# Designing a minibinder against a MerR family regulator

An exposed β-strand offers backbone hydrogen bonds, but water can satisfy those too. A binder must pair with the strand while covering the nonpolar side chains around it and accommodating nearby charges. That was the problem posed by this site on a bacterial MerR family transcriptional regulator. All structures and binding effects described here were computed, and none was measured.

Target sequence: MKEDLLAIGKMAKLNRISITTLRLYDEKGLLKPRYVDPDTGYRYYSIDQNARLDMIAYMKELGMSLSEIGQALQKEDITLIEELLARKNEQLHQQMRQLKARHDAVERAIQSIERYRKSPATGTLSLEYIDRRYAWGIPCPENFYSSGIRSYETSLQALRHTLAQQGLEQIHSYNIGTTIGREDFLAERFVPGQIFLFAGRDLPLRDGAPRIVDSGMYACIYLDNYDDEIPCARMLLDYCRRNNYRVSGDYICEVMTGFHVFDNDPRSMFLRLQVPVAFVK

Starting 67-residue binder: MTILIRDDGGMVIEPAAAEWLREQLGEVEDVDELLAALKRRFPDIDTDDPKTIRAARAILDEWRRQQ

Backbone model:
């Protein structure tokens, strides 16, 4: 029994921890020395205390705080240890969900860059199948087609303010869009409906759910100058009419802005104009 | 004429390819026939990719619903 006592330095070395750590564990009540020399105050440990250090190390690897570990060990109750581990497991599940959301955001950013890189030449009309998307938006407060870029920026700030009040973080949304209602688009009335952000499906909203932008066939045209939107939107409508594509929903102007945000020209934006269409037989 | 498949499962269809696709949609009986036609005309398309299959099925289903 006395032959199993180790000075604090040897105990620390054996367990690959610092002397400071062992002193901290003594101070916090996680592991008390077996014997303290009354003359020198030097701490001595028993080799059988390695099991408690192993448990402390295990709980630390699971990400538990010293406070949590102390509660578990101080009460010496296996049921309390079980409850603490269950709570830690739930915390880990929450962290995994957050990390997955971040990973999904990085993947969306990569896909946005690829969409830009693989887009048809500007001014080229095409059909695109586009998968289901999710959007969060507000009615546009002003008609920026008649009031210009400052009005657009005001609308964008109103959108961002509204979404911030919902607790939406920037990482959960991507690409700005605006709409023109189907009837207004067909009549060539340039009156914006909604301004919105595309968002992930699993957006953690305080209330409500994201609006669905249906999957389907879209007639599309790409452009890299905001000033060209109206002429290109007319070309898009004319293309649908010439090819007997029935416009089946609202027109969307999507800002696909990955690399153009590095340009010092605030009116230089990469846009995809799009309108859902149905083939007529 | 060209059809491009994006990593997000989107398809970009040139105007000439759109005409061809319309003809195929009127002729095929199911998504497997549509995928086979796509593979024959555009050999570089990976018709075993789940994203491509989902897009093809969605296109065919929408076309039939409109007929």
């Amino acid at each position: 029994m006395k032959e199993d006592l180790l000075a604090i330095g040897k105990m620390a070395k054996l367990n690959r921890i610092s002397i400071t750590t062992l002193r901290l564990y003594d101070e916090k009540g996680l592991l008390k020395p077996r014997y303290v020399d009354p003359d020198t105050g030097y701490r001595y440990y028993s080799i059988d205390q390695n099991a408690r250090l192993d448990m402390i190390a295990y709980m630390k690897e699971l990400g538990m705080s010293l406070s949590e570990i102390g509660q578990a060990l101080q009460k010496e109750d296996i049921t309390l240890i079980e409850e603490l581990l269950a709570r830690k497991n739930e915390q880990l599940h929450q962290q995994m969900r957050q990390l997955k959301a971040r990973h999904d955001a990085v993947e969306r950013a990569i896909q946005s860059i690829e969409r830009y890189r693989k887009s048809p030449a500007t001014g080229t009309l095409s059909l695109e199948y586009i998968d289901r998307r999710y959007a969060w938006g507000i009615p546009c407060p002003e008609n920026f087609y008649s009031s210009g870029i400052r009005s657009y920026e005001t609308s964008l700030q109103a959108l961002r303010h509204t979404l911030a009040q919902q607790g939406l973080e920037q990482i959960h949304s991507y690409n700005i869009g605006t709409t023109i209602g189907r009837e207004d688009f067909l009549a060539e009335r340039f009156v914006p409906g909604q301004i919105f952000l595309f968002a992930g499906r699993d957006l953690p909203l305080r209330d409500g759910a994201p609006r669905i932008v249906d999957s389907g066939m879209y007639a599309c045209i790409y452009l890299d100058n905001y000033d060209d939107e109206i002429p290109c939107a007319r070309m898009l409508l004319d293309y649908c009419r010439r090819n007997n594509y029935r416009v089946s929903g609202d027109y969307i102007c999507e800002v696909m802005t990955g690399f153009h945000v590095f340009d010092n020209d605030p009116r230089s934006m990469f846009l995809r104009l799009q309108v859902p269409v149905a083939f007529v037989k | 004429m060209t059809i491009l498949i994006r990593d997000d499962g989107g398809m970009v269809i040139e105007p000439a390819a759109a005409e061809w696709l319309r003809e195929q949609l009127g002729e095929v009986e199911d998504v497997d026939e549509l995928l086979a036609a796509l593979k024959r005309r555009f050999p570089d398309i990976d018709t075993d990719d789940p994203k491509t299959i989902r897009a093809a099925r969605a296109i065919l289903d929408e076309w039939r619903r409109q007929q």

In the starting model, Met11 and Ile13 of the binder's second strand paired with the backbone of target Tyr129 and Leu127. The binder's first and third helices covered target Leu127, Tyr129, Met217 and Phe279, while its first strand and the following loop faced target Glu114, Arg115 and Glu128. Each trial mutated the current lead, initially this design, and was compared with it.

## The hairpin, the third helix and an outlying loop

Trial 1 combined R6N and W63F and was predicted to destabilize the complex greatly. Binder Arg6, on the first strand, had formed a salt bridge with target Glu128, hydrogen-bonded to Tyr222 and lain against Arg115. Binder Trp63, on the third helix, had rested on target Phe279. Both replacements were smaller, but the variant could not be placed reliably on the target, and neither mutation could be blamed alone.

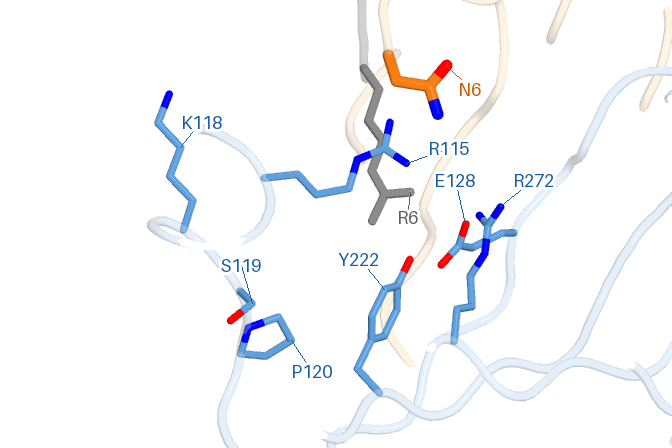
R6N, with the old side chain in gray, the new one in orange and target residues, including Arg115, Glu128 and Tyr222, in blue. The close-ups each come from a single predicted structure, whose polar contacts are dashed; the text follows the consensus of the predictions, so the two can differ.

With G9L and W63L in trial 2, predicted binding was sharply reduced. Binder Gly9, at the start of the second strand, had only grazed target Tyr129. Again no dependable binding mode emerged. Leucine may have strained a turn suited to glycine, or been too small to replace tryptophan against target Phe279.

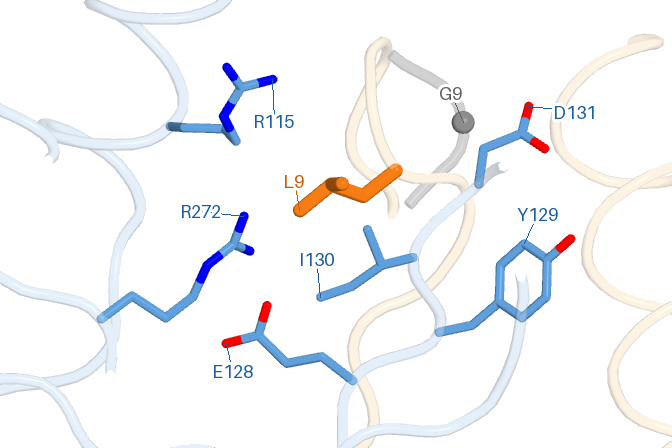
G9L, with the variant laid onto the earlier design's pose near target Glu128, Tyr129 and Asp131.

Trial 3, I45L, left predicted binding essentially unchanged. Neither side chain at this binder loop position made a lasting contact with the target, so exchanging similar nonpolar residues probably mattered little.

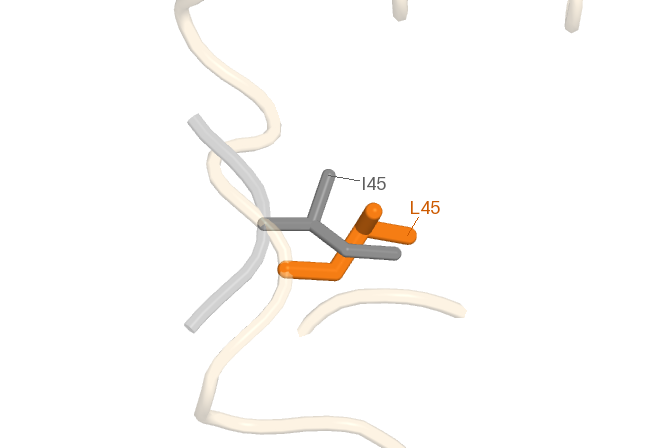
I45L, with no target residue close enough to be drawn.

## The strands and the target's charged helix

In trial 4, R6Y alone came out behind in the prediction. Binder Tyr6 lay against target Glu114, Arg115 and Lys118 and hydrogen-bonded to the Lys118 backbone. However, arginine's bonds to target Glu128 and Tyr222 disappeared, as did binder Ile13's contact with target Met217. The rigid ring may have gained its contacts at the expense of the neighboring strand's fit.

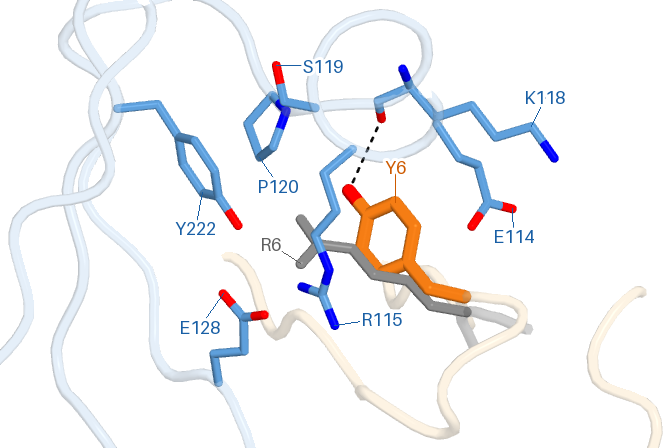
R6Y among target Glu114, Arg115, Lys118 and Glu128.

Trial 5 paired R6M with I13F and was predicted to bind far more tightly. Binder Met6 lay along target Arg115 and Lys118. A flexible, neutral chain could plausibly cover their hydrocarbon stems without the repulsion Arg6 had faced from target Arg115 and Arg272. Removing the charge was evidently not sufficient, since tyrosine had done that too. Binder Phe13 kept the backbone bond to target Leu127 and set a larger surface against Leu127 and Met217, while binder Glu19 gained a hydrogen bond to target Tyr245. The credit could not be divided, and both mutations entered the current lead.

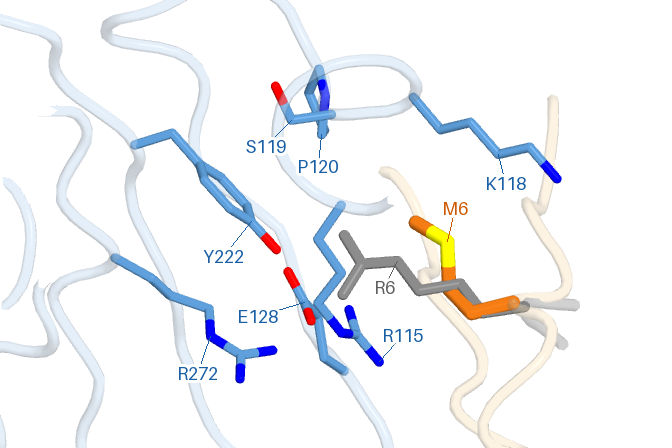
R6M beside target Arg115, Lys118 and Glu128.

## The helices and the nonpolar patch

L21M and R22Y, in trial 6, were predicted to weaken binding greatly. On the binder's first helix, Met21 lost leucine's marginal contact with target Met217. Binder Tyr22 still met target Tyr245 and Phe279 and added Leu127, but lacked arginine's hydrogen bond to the Asn243 backbone. Binder Pro15 also left target Tyr239, and binder Glu19 lost its bond to Tyr245, suggesting that the helix sat less well.

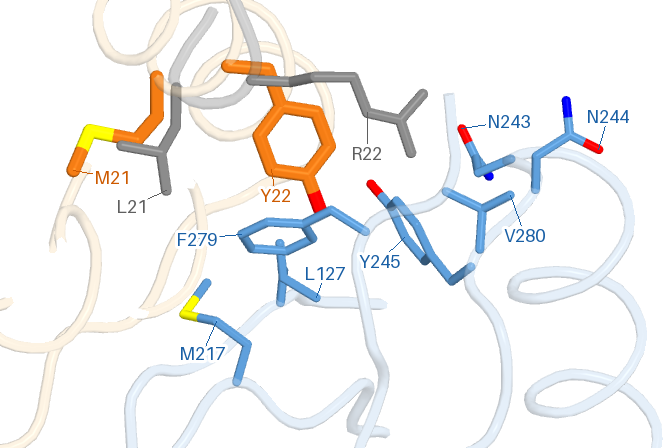
R22Y and L21M near target Leu127, Met217, Asn243, Tyr245 and Phe279.

Trial 7, E62Q, was predicted to stabilize the complex. Binder Glu62, on the third helix, had held no consistent target contact, whereas Gln62 hydrogen-bonded to the backbone of target Met217. An amide can donate a hydrogen bond and is easier to bury than a carboxylate, either of which could explain the gain. Gln62 joined the current lead.

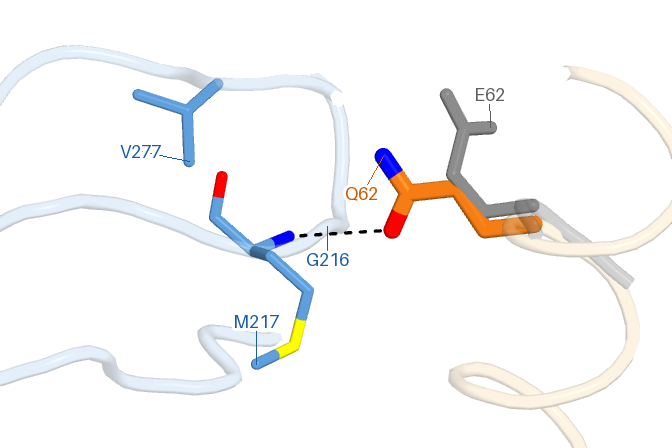
E62Q beside target Gly216, Met217 and Val277.

The L4Q and P15L variant of trial 8 was predicted to bind more weakly. Binder position 4, on the first strand, touched the target only lightly with either side chain. Binder Pro15, opening the first helix, had nestled against target Leu125 and Tyr239, which leucine merely brushed. New contacts arose with target Pro120 and Val280, but binder Phe13 left Met217, and binder Glu19 and Arg22 left Tyr245. Proline's compact ring may have helped seat the helix.

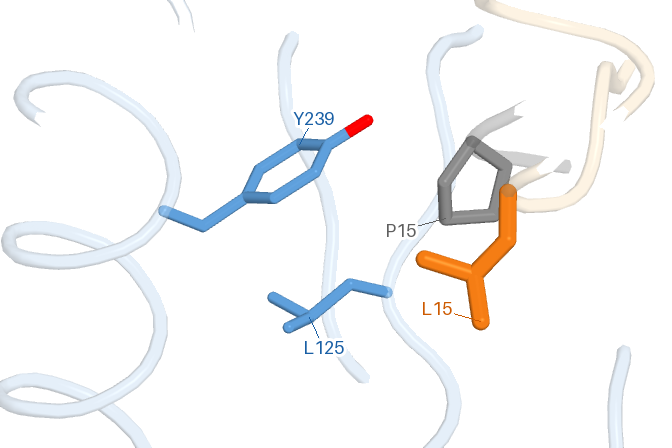
P15L next to target Leu125 and Tyr239.

## The polar rim

Trial 9 introduced D7M and E19A, and predicted binding stayed about level. In the hairpin loop, binder Asp7 had formed a salt bridge with target Lys118 while sitting near the like charge of Glu114. Methionine gave up both and lay against target Gln111 and Glu114. Binder Ala19 could not bond to target Tyr245, though binder Arg22 gained a bond to the Val280 backbone. Gains and losses may have cancelled, and the current lead was retained.

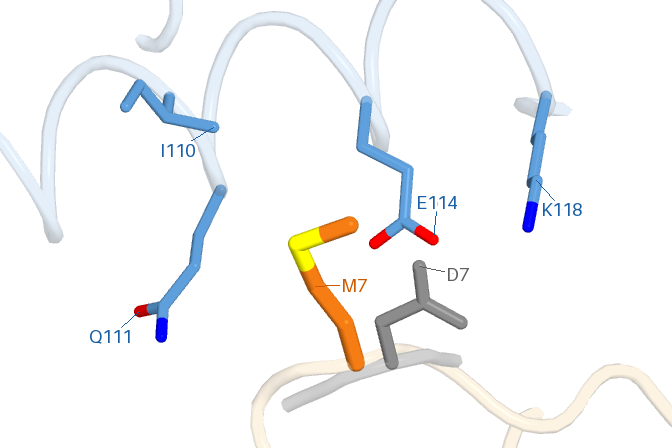
D7M near target Gln111, Glu114 and Lys118.

In trial 10, D8E with G9A came out far behind in the prediction. Binder Glu8 kept its charge but lost aspartate's salt bridge with target Arg115, only skimming Gln111 and Asp131. Binder Ala9 made faint contacts with target Tyr129 and Asp131, and binder Phe13 lost Met217. The turn may depend on aspartate's shorter reach, glycine's backbone freedom, or both.

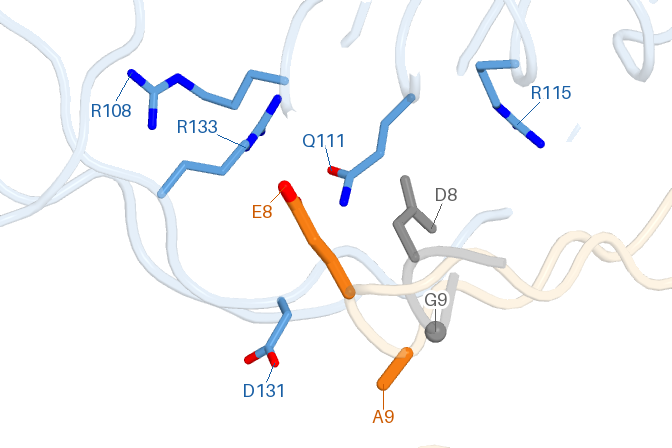
D8E and G9A near target Gln111, Arg115 and Asp131.

## The paired strand and its neighbors

Trial 11 combined F13Y and L25W, and predicted binding was greatly reduced. Binder Tyr13 preserved phenylalanine's contacts, and binder Trp25, on the first helix, kept target Phe279 and added Lys281. Yet binder Pro15 lost target Leu125 and Tyr239, and binder Glu19 lost Tyr245. The added bulk may have displaced the helix, or the new hydroxyl may have been costly to bury.

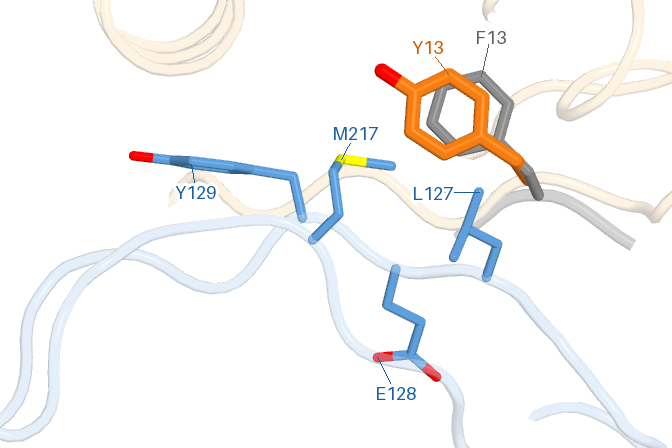
F13Y beside target Leu127, Tyr129 and Met217.

F13S alone, in trial 12, was predicted to destabilize the complex severely. Binder Phe13 had covered target Leu127 and Met217, and with serine no credible arrangement was found. Serine has the same backbone groups for strand pairing, so the loss of nonpolar bulk was the likely cause.

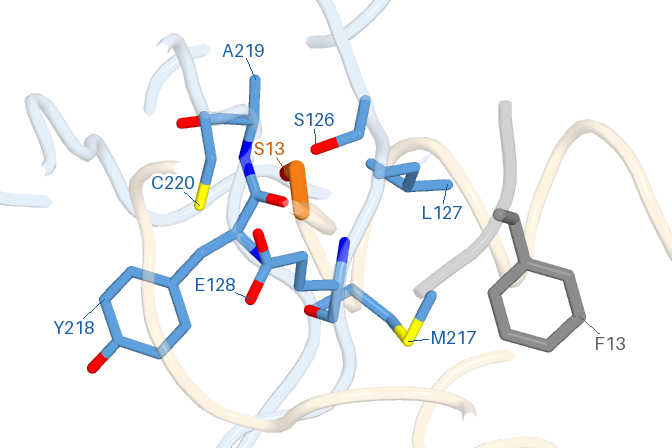
F13S, with the variant laid onto the earlier design's pose near target Leu127 and Met217.

Trial 13, E14D with A58G, came out ahead in the prediction. Binder Asp14, just past the paired strand, lightly touched target Leu125, where glutamate had made no stable contact. On the third helix, binder Gly58 lost most of alanine's contact with target Tyr129. These changes did not explain the gain. Elsewhere, binder Leu21 reached target Phe279 and binder Arg22 engaged Val280 and Lys281, hinting that the helices had settled differently. Both mutations were carried into the current lead.

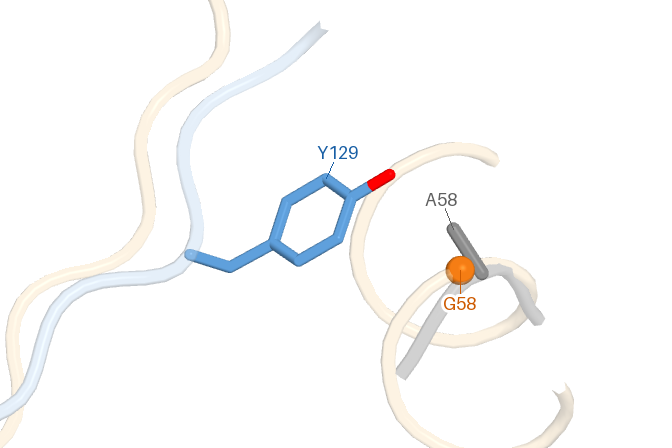
A58G beside target Tyr129.

With F13L and A55P in trial 14, predicted binding was roughly unchanged. Binder Leu13 kept the backbone bond to target Leu127 but lost the side-chain packing on Leu127 and Met217, and binder Arg22 left target Phe279. Binder Pro55, on the third helix, met target Tyr129 as alanine had. The contacts did not explain this tolerance, though leucine, unlike serine, remained bulky and nonpolar. Neither mutation was kept.

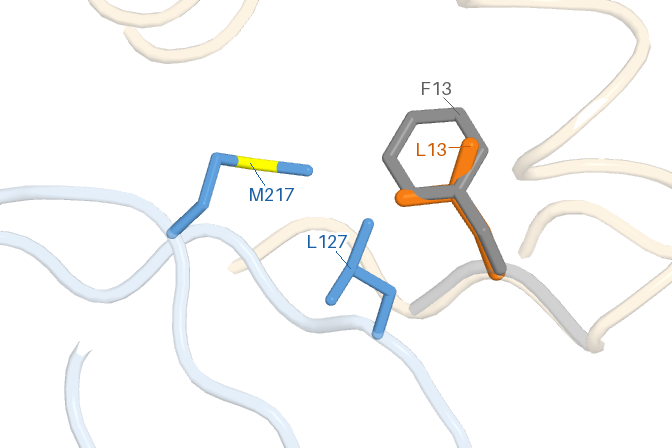
F13L beside target Leu127 and Met217.

## The complete interface

The best design came from trial 13 and carried R6M, I13F, E14D, A58G and E62Q. Its interface was modelled with confidence, and it was predicted to bind far more tightly than the starting design.

Final binder: MTILIMDDGGMVFDPAAAEWLREQLGEVEDVDELLAALKRRFPDIDTDDPKTIRAARGILDQWRRQQ

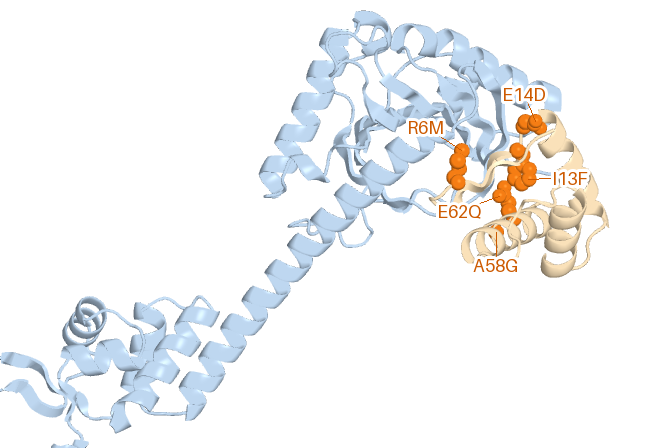
The final complex, with the target in pale blue, the binder in pale orange and side chains that differ from the start as orange spheres.

The predictions favored a strand paired with target Leu127 and Tyr129 through binder positions 11 and 13, with a sizeable nonpolar side chain at 13. They favored a neutral amide at binder position 62, beside the target Met217 backbone. Alongside Phe13, they favored flexible methionine at binder position 6, against target Arg115 and Lys118.

With less certainty, because these positions changed only in pairs, they favored keeping binder Asp8 and Gly9 near target Arg115, Pro15 on Leu125 and Tyr239, Arg22 at the Asn243 backbone, and Leu25 and Trp63 on Phe279. The clearest choices to avoid were serine at binder position 13 and tyrosine at position 6. More broadly, the predictions disfavored variants that added local contacts while loosening the first helix or the packing on target Met217.